The target is SdhE, an FAD assembly factor from Alphaproteobacteria, and the binder is a nanobody.

Target sequence: MAEPAHLSPRLARAKFRAWHRGTREADYMFGCYFDTFHTAWDEAALAWFEALLEEEDVDVLAWALGTAEPPVRLQGGQMDALRKFDYVSI

Starting nanobody: QVQLVESGGGVVQPGRSLRLSCAASGFTFKPLYSGWYRQAPGKQRELVASISLLSGDTNYADSVKGRFTISRDNSKNTMYLQMNSLKPEDTAVYYCAKTFLFAGSYYETYWGQGTQVTVSS

Modelled complex:
């Protein structure tokens, strides 16, 4: 699979924010999710991810791990994909 | 309700091996961490080994490094502790534990009832 040569400034910022959450758990969830899916994102998908990055990491972890319900505005197919954790290759 | 059941404990001679199992049930949500702890008589409970769901990182007490291995089989919802080269100082009740993150930054650890491991000649 070819690597993208460059990310748009908006995508580059999202990537940086995803990988710099401050804990390994959050870095791996946000960062691996971004790296796995961003090339297929339309505008709505990127906006959803950016909204997710604004939330508290412990809240997003709880939603993804299934111990709390996400707010309705963040529910949907992308949240379902976040909950699979198949993008975290370990 | 979360239930954790340990098995595989027993009495063994020094230098022998045991494999502990932890079967988990009663939940559909995922733990953040899973691990094994032990408590010897008159001592505080100590971490033996842990594994992170998200990073896969393992952590071992210095006293067991190179001898014990934590592993998991997610298809069976079972966690294991392989204990090789057992020593009398490994004698303890061994507990499996799972730590969950709930809403409001609330962490909760669930424990099994424990399985006795006794290493004596």
């Amino acid at each position: 699979m070819a690597e993208p040569a460059h990310l748009s400034p908006r995508l580059a910022r999202a990537k940086f924010r995803a990988w710099h959450r401050g804990t390994r758990e959050a870095d791996y969830m946000f960062g691996c999710y971004f790296d796995t899916f961003h090339t297929a994102w339309d505008e709505a998908a990127l906006a959803w991810f950016e909204a997710l990055l604004e939330e508290e990491d412990v809240d997003v972890l709880a939603w993804a791990l299934g111990t709390a319900e996400p707010p309705v505005r963040l529910q949907g197919g992308q949240m379902d994909a976040l909950r699979k954790f198949d993008y975290v290759s370990i | 309700q979360v239930q954790l059941v340990e098995s595989g404990g027993g009495v063994v001679q020094p230098g022998r091996s045991l494999r502990l199992s932890c079967a988990a049930s009663g939940f559909t949500f995922k733990p953040l961490y899973s691990g094994w702890y032990r408590q010897a008589p008159g001592k505080q409970r100590e971490l033996v080994a842990s594994i992170s769901l998200l990073s896969g990182d393992t952590n071992y007490a210095d006293s067991v490094k190179g001898r014990f291995t934590i592993s998991r089989d997610n298809s069976k919802n079972t966690m294991y502790l392989q204990m090789n080269s057992l020593k009398p100082e490994d004698t303890a009740v061994y507990y499996c534990a799972k730590t969950f993150l709930f809403a409001g930054s609330y962490y909760e650890t669930y424990w099994g009832q424990g399985t006795q491991v006794t290493v004596s000649s």

The site on SdhE combines helical residues (R24, E25, Y28, V58, D59, L61, A62, L65, R83, K84) with loop residues (G66, T67, A68, F85, V88, I90). Numbering runs sequentially along each chain and follows no antibody scheme.

All structures here, and all judgments of whether binding rises, falls or holds, are computed rather than measured. Each design makes one or more swaps in the reference, the best nanobody so far, beginning with the starting sequence.

Does S105W improve binding, or is it a liability? The binder's S105, in CDR3, only grazes target V58.

Prediction: Neither; it's neutral, and the reference stays. Tryptophan packs against V58, but the added contact brings no evident gain.

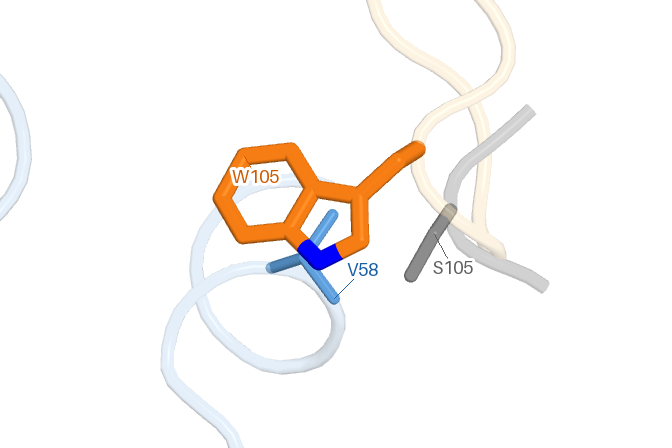
S105W beside target V58, with the old side chain gray, the new one orange and the target's residues blue. Throughout, dashed lines are the polar contacts of just the one model drawn; only those that persist from model to model count as bonds in the text.

Is there reason to worry about L53F? The binder's L53, in CDR2, barely reaches target L65 and I90.

Prediction: No, it should enhance binding, and this becomes the reference. F53 rests on target L65 and F85, and its larger ring probably fills this hydrophobic patch better. Binder S52 also gains a hydrogen bond to target E25, while binder L101 loses its packing on target L61.

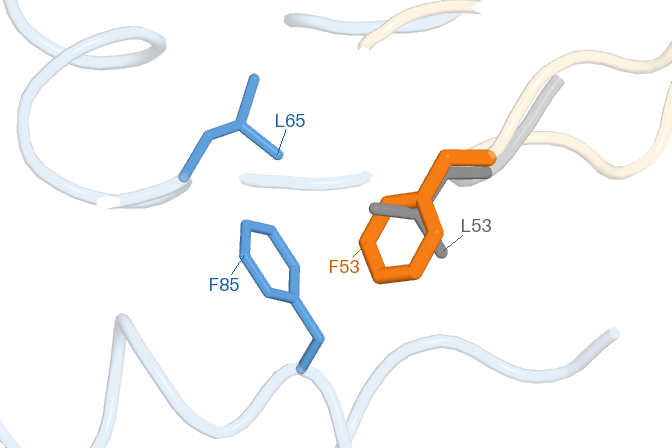
L53F with target L65 and F85.

Would F53W, enlarging the ring that lies on target L65 and F85, bind more weakly than the reference, or more strongly?

Prediction: More weakly, most likely, so F53 stays. Tryptophan keeps both partners, and binder L54 picks up target V88. The contacts don't explain the decline; the bulkier ring may simply fit less well.

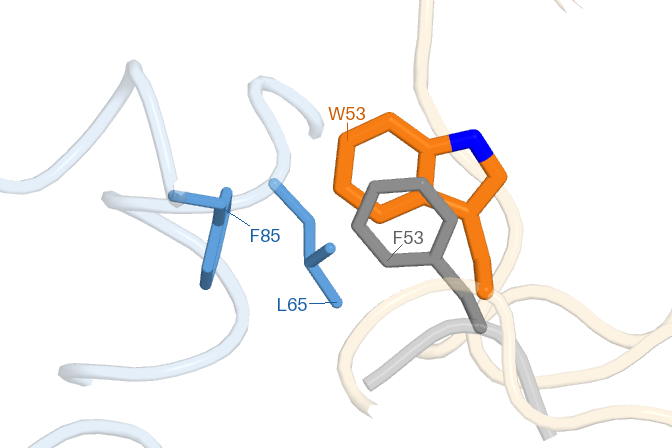
F53W with target L65 and F85.

Does F29I/S55Y help binding or hurt it? F29, in CDR1, lies against target G66 and T67, while S55, in CDR2, skims target R24, E25, Y28 and I90.

Prediction: It hurts, and neither swap is kept. I29 holds the same partners. Y55 packs on all four of its neighbors and hydrogen-bonds to the backbone of R24 and E25. However, binder S52 loses its bond to E25 and binder D57 its packing on R24. Those losses may outweigh the gains, though either swap could be responsible.

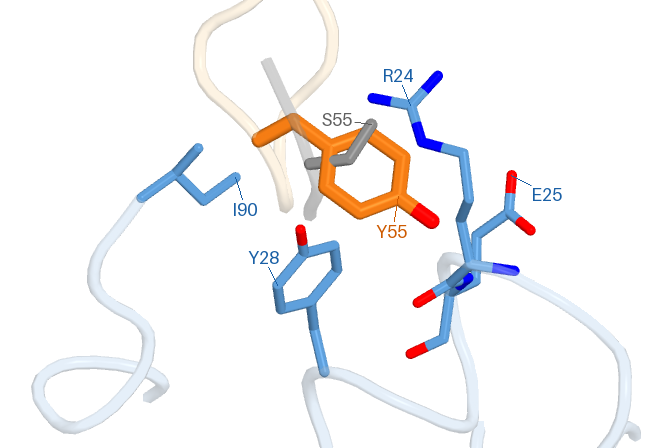
S55Y with target R24, E25, Y28 and I90.

Could G56M damage binding? This CDR2 glycine has only faint contact with target I90.

Prediction: No, it seems to leave binding alone. Methionine hardly engages I90 either, and the reference is unchanged.

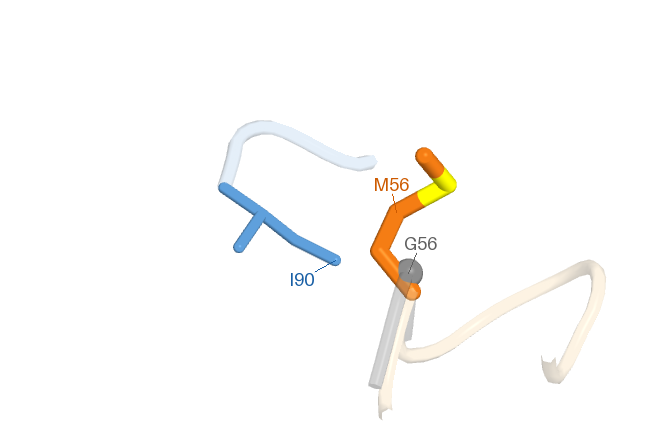
G56M with target I90.

Would S105L, replacing the CDR3 serine that brushes target V58, weaken binding or strengthen it?

Prediction: Weaken it greatly, most likely, so S105 stays. The nanobody can no longer be placed reliably on the target, which leaves no trustworthy contacts to explain the drop.

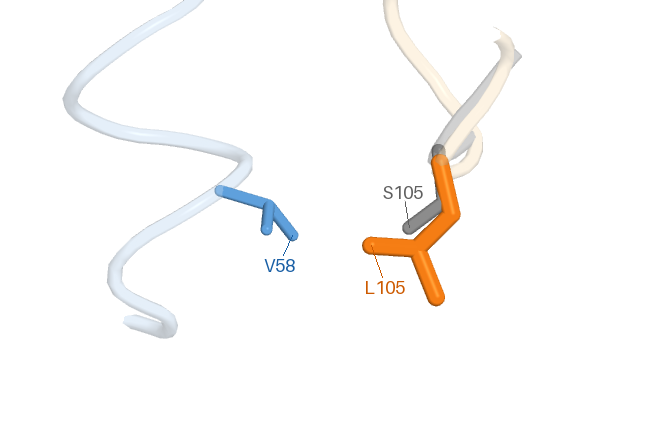
S105L with target V58.

Is S55P an asset or a liability? The binder's S55 sits in light contact with target R24, E25, Y28 and I90.

Prediction: A large asset, and the new reference. P55 packs on target F85 and V88, binder F53 adds target E25 and L61, and binder L32 gains packing on target L65. Binder S52 gives up its bond to E25, and binder L54 leaves E25 and F85. Proline restricts the backbone and may hold CDR2 in a shape that suits this largely hydrophobic surface.

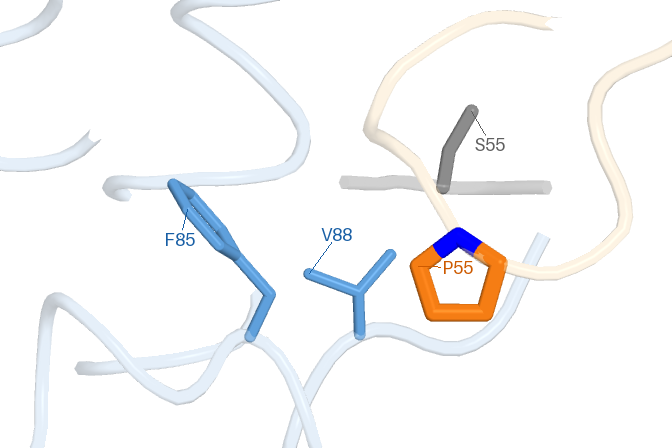
S55P with target F85 and V88, the old binder laid onto the new pose.

Should F29A/A103G be a concern? The binder's F29 covers target G66 and T67, and A103, in CDR3, just reaches target T67 and A68.

Prediction: No, binding should improve, and both swaps enter the reference. A29 still meets G66 and T67, while G103 lies lightly by target V58, D59 and A62. Binder F100 now packs on T67, and the backbone of binder G104 hydrogen-bonds to D59. Less bulk and a more flexible backbone may let CDR3 settle closer, but neither swap can be credited alone.

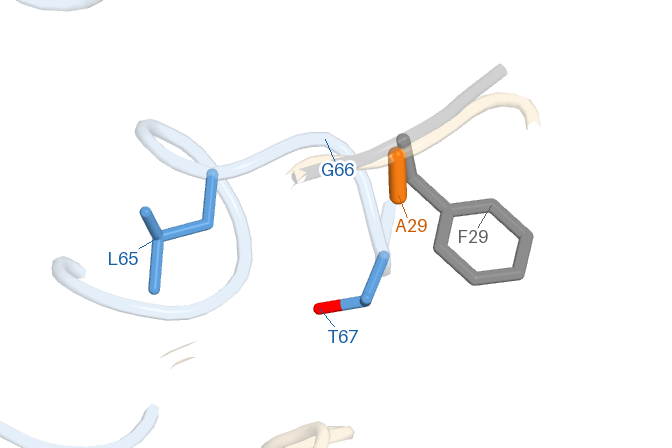
F29A with target L65, G66 and T67.

Would F53V/P55F bind more weakly than the reference, or more strongly? The binder's F53 now spans target E25, L61, L65 and F85, and P55 rests on target V88.

Prediction: Far more weakly, most likely, and the pair is dropped. V53 makes no lasting contact. F55 packs on target R24, E25, Y28, V88 and I90, while binder L54 moves from Y28 and I90 to L65 and F85. Losing the ring at 53, the proline's rigidity, or both could account for the fall.

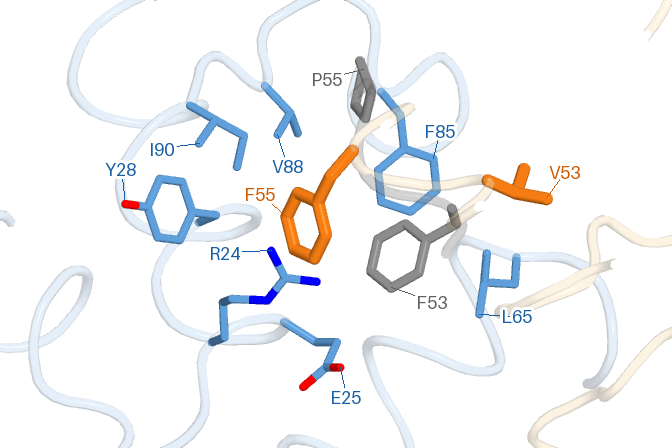
F53V/P55F with target R24, E25, Y28, L65, F85, V88 and I90.

Does F102N improve binding, or is it a liability? The binder's F102, in CDR3, leans on target T67.

Prediction: It's a liability, so F102 stays. Asparagine only brushes target A62 and T67, and is probably too small and polar to replace the ring's packing.

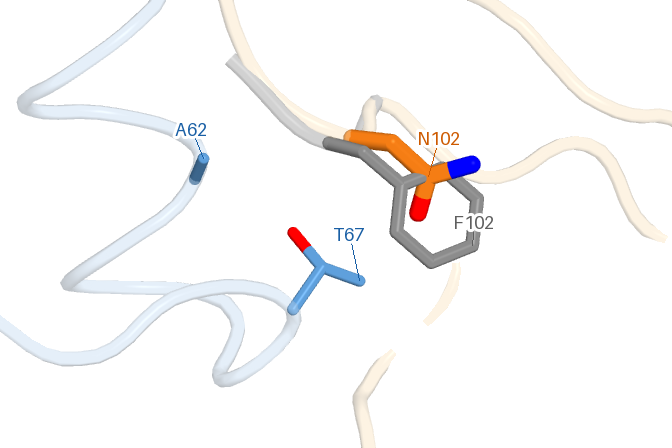
F102N with target A62 and T67.

Might L101I spoil binding? In the reference, this CDR3 leucine packs on target V58 and L61, and its backbone hydrogen-bonds to target T67.

Prediction: No, binding seems unaffected, and the reference stands. Isoleucine, similar in size and equally nonpolar, preserves all these contacts.

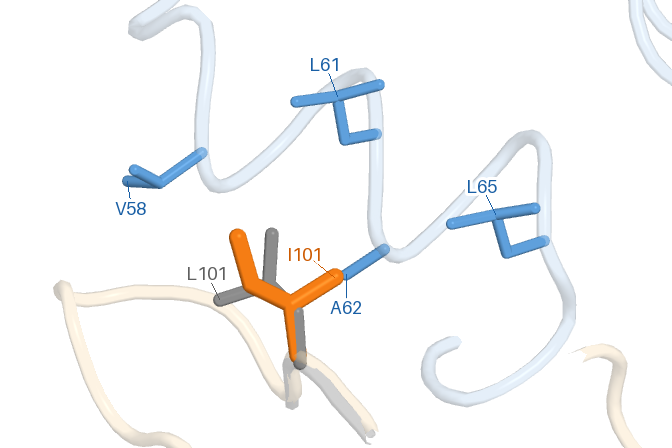
L101I with target V58, L61, A62 and L65.

Would S105G, removing the small side chain at the edge of target V58, loosen binding or tighten it?

Prediction: Probably neither; the two are roughly equal, and S105 remains. Glycine grazes V58 too, suggesting that the serine hydroxyl contributes little.

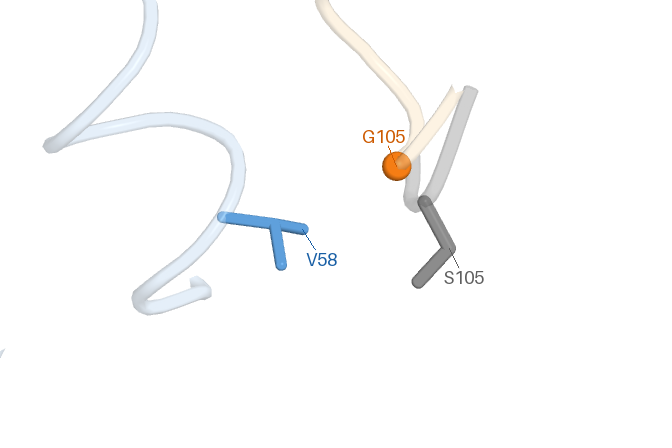
S105G with target V58.

Does A29Y/G103A help binding or hinder it? The binder's A29 sits on target G66 and T67, while G103 skims target V58, D59 and A62.

Prediction: It hinders binding and is set aside. Y29 keeps the same partners, and A103 faintly touches target A62 and A68. Binder F100 loses T67, and binder G104 loses its bond to D59. Both contacts arrived with F29A/A103G, so they seem to need a small residue at one or both positions.

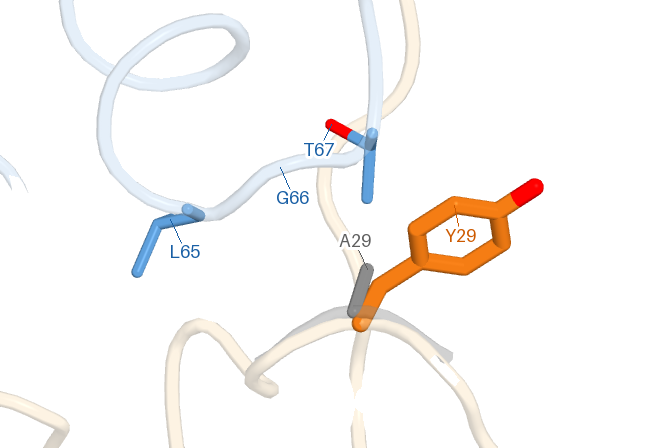
A29Y with target L65, G66 and T67.

Is F102I cause for worry? It trades the CDR3 ring lying on target T67 for a branched nonpolar side chain.

Prediction: Yes, binding is expected to worsen, so F102 is retained. Isoleucine still packs on T67. Together with F102N, this suggests that the ring's size or flat shape matters beyond being hydrophobic.

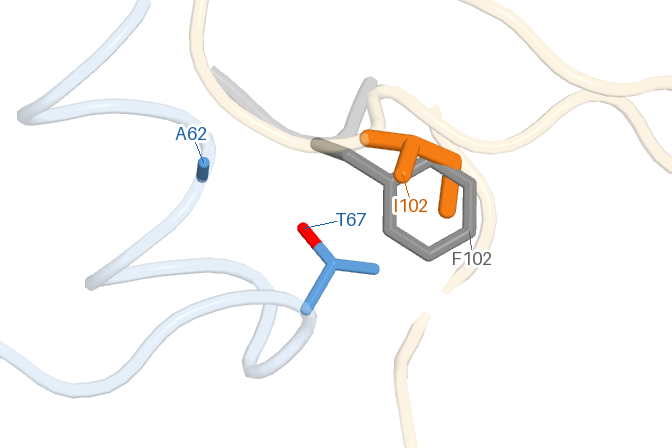
F102I with target A62 and T67.

Would L54W bind more weakly than the reference, or more strongly? The binder's L54, in CDR2, nestles against target Y28, V88 and I90.

Prediction: More weakly, most likely, so leucine stays. Tryptophan hydrogen-bonds to the backbone of target Y28 and packs on target Y28, M29, C32, F85 and Y87. Yet binder F53 loses target E25 and L61, and binder P55 loses V88. The large ring appears to win its contacts at its neighbors' expense.

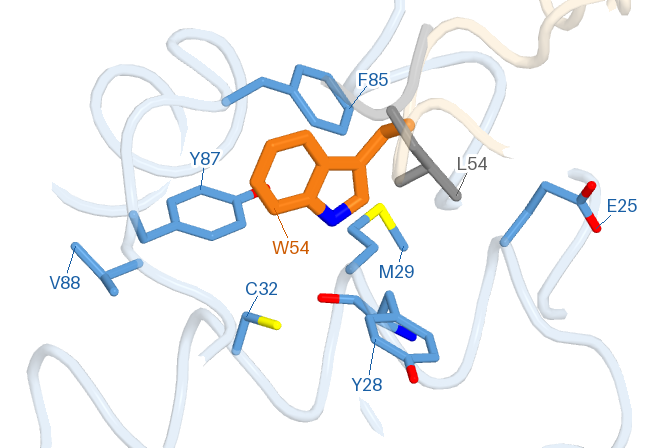
L54W with target E25, Y28, M29, C32, F85, Y87 and V88.

Does F53K improve binding, or is it a liability? It puts a positive charge where the binder's ring touches target E25, L61, L65 and F85.

Prediction: It's a liability, and F53 stays. Lysine keeps only F85 and forms no salt bridge with E25. Binder L54 changes partners, and binder P55 loses target V88. A flexible, charged chain probably suits this mostly nonpolar patch poorly.

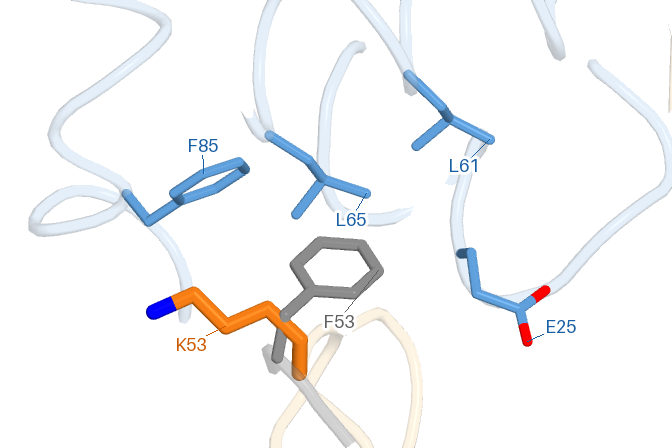
F53K with target E25, L61, L65 and F85.

The best design overall carries F29A/L53F/S55P/A103G. It is predicted to bind far better than the starting nanobody, and its interface is modelled with confidence.

Final sequence: QVQLVESGGGVVQPGRSLRLSCAASGFTAKPLYSGWYRQAPGKQRELVASISFLPGDTNYADSVKGRFTISRDNSKNTMYLQMNSLKPEDTAVYYCAKTFLFGGSYYETYWGQGTQVTVSS

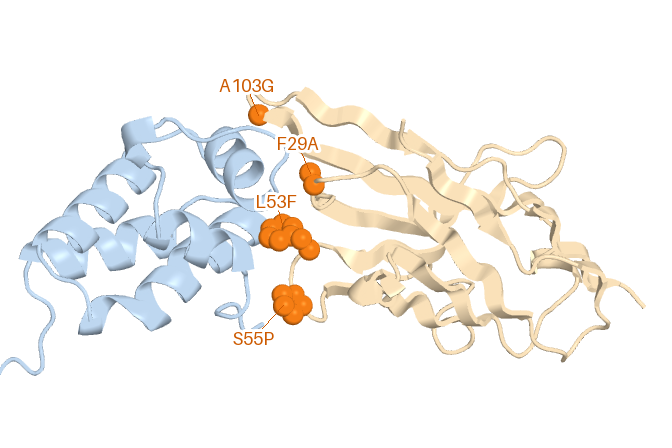
The whole final complex, with the target pale blue, the binder pale orange and the side chains that differ from the start as orange spheres.

What does SdhE want from a binder? The predictions favor a closely fitted hydrophobic CDR2: F53 against target E25, L61, L65 and F85, L54 against Y28, V88 and I90, and P55 against V88. Beside them, the binder's acidic D57 forms a salt bridge with target R24.

Around target L65 to T67, they favor packing combined with backbone hydrogen bonds, from binder K30 to L65 and from binder L101 to T67. Leucine or isoleucine serves at 101, and phenylalanine fares best of the residues tried at 102. The small pair A29 and G103 is favored together, accompanied by a backbone bond from binder G104 to target D59.

The predictions argue against tryptophan or lysine at binder position 53, the F53V/P55F pair, tryptophan at 54 and leucine at 105, although tryptophan and glycine are tolerated at 105. Extra contacts from a bulky side chain are no assurance of better predicted binding, especially when neighboring residues lose theirs.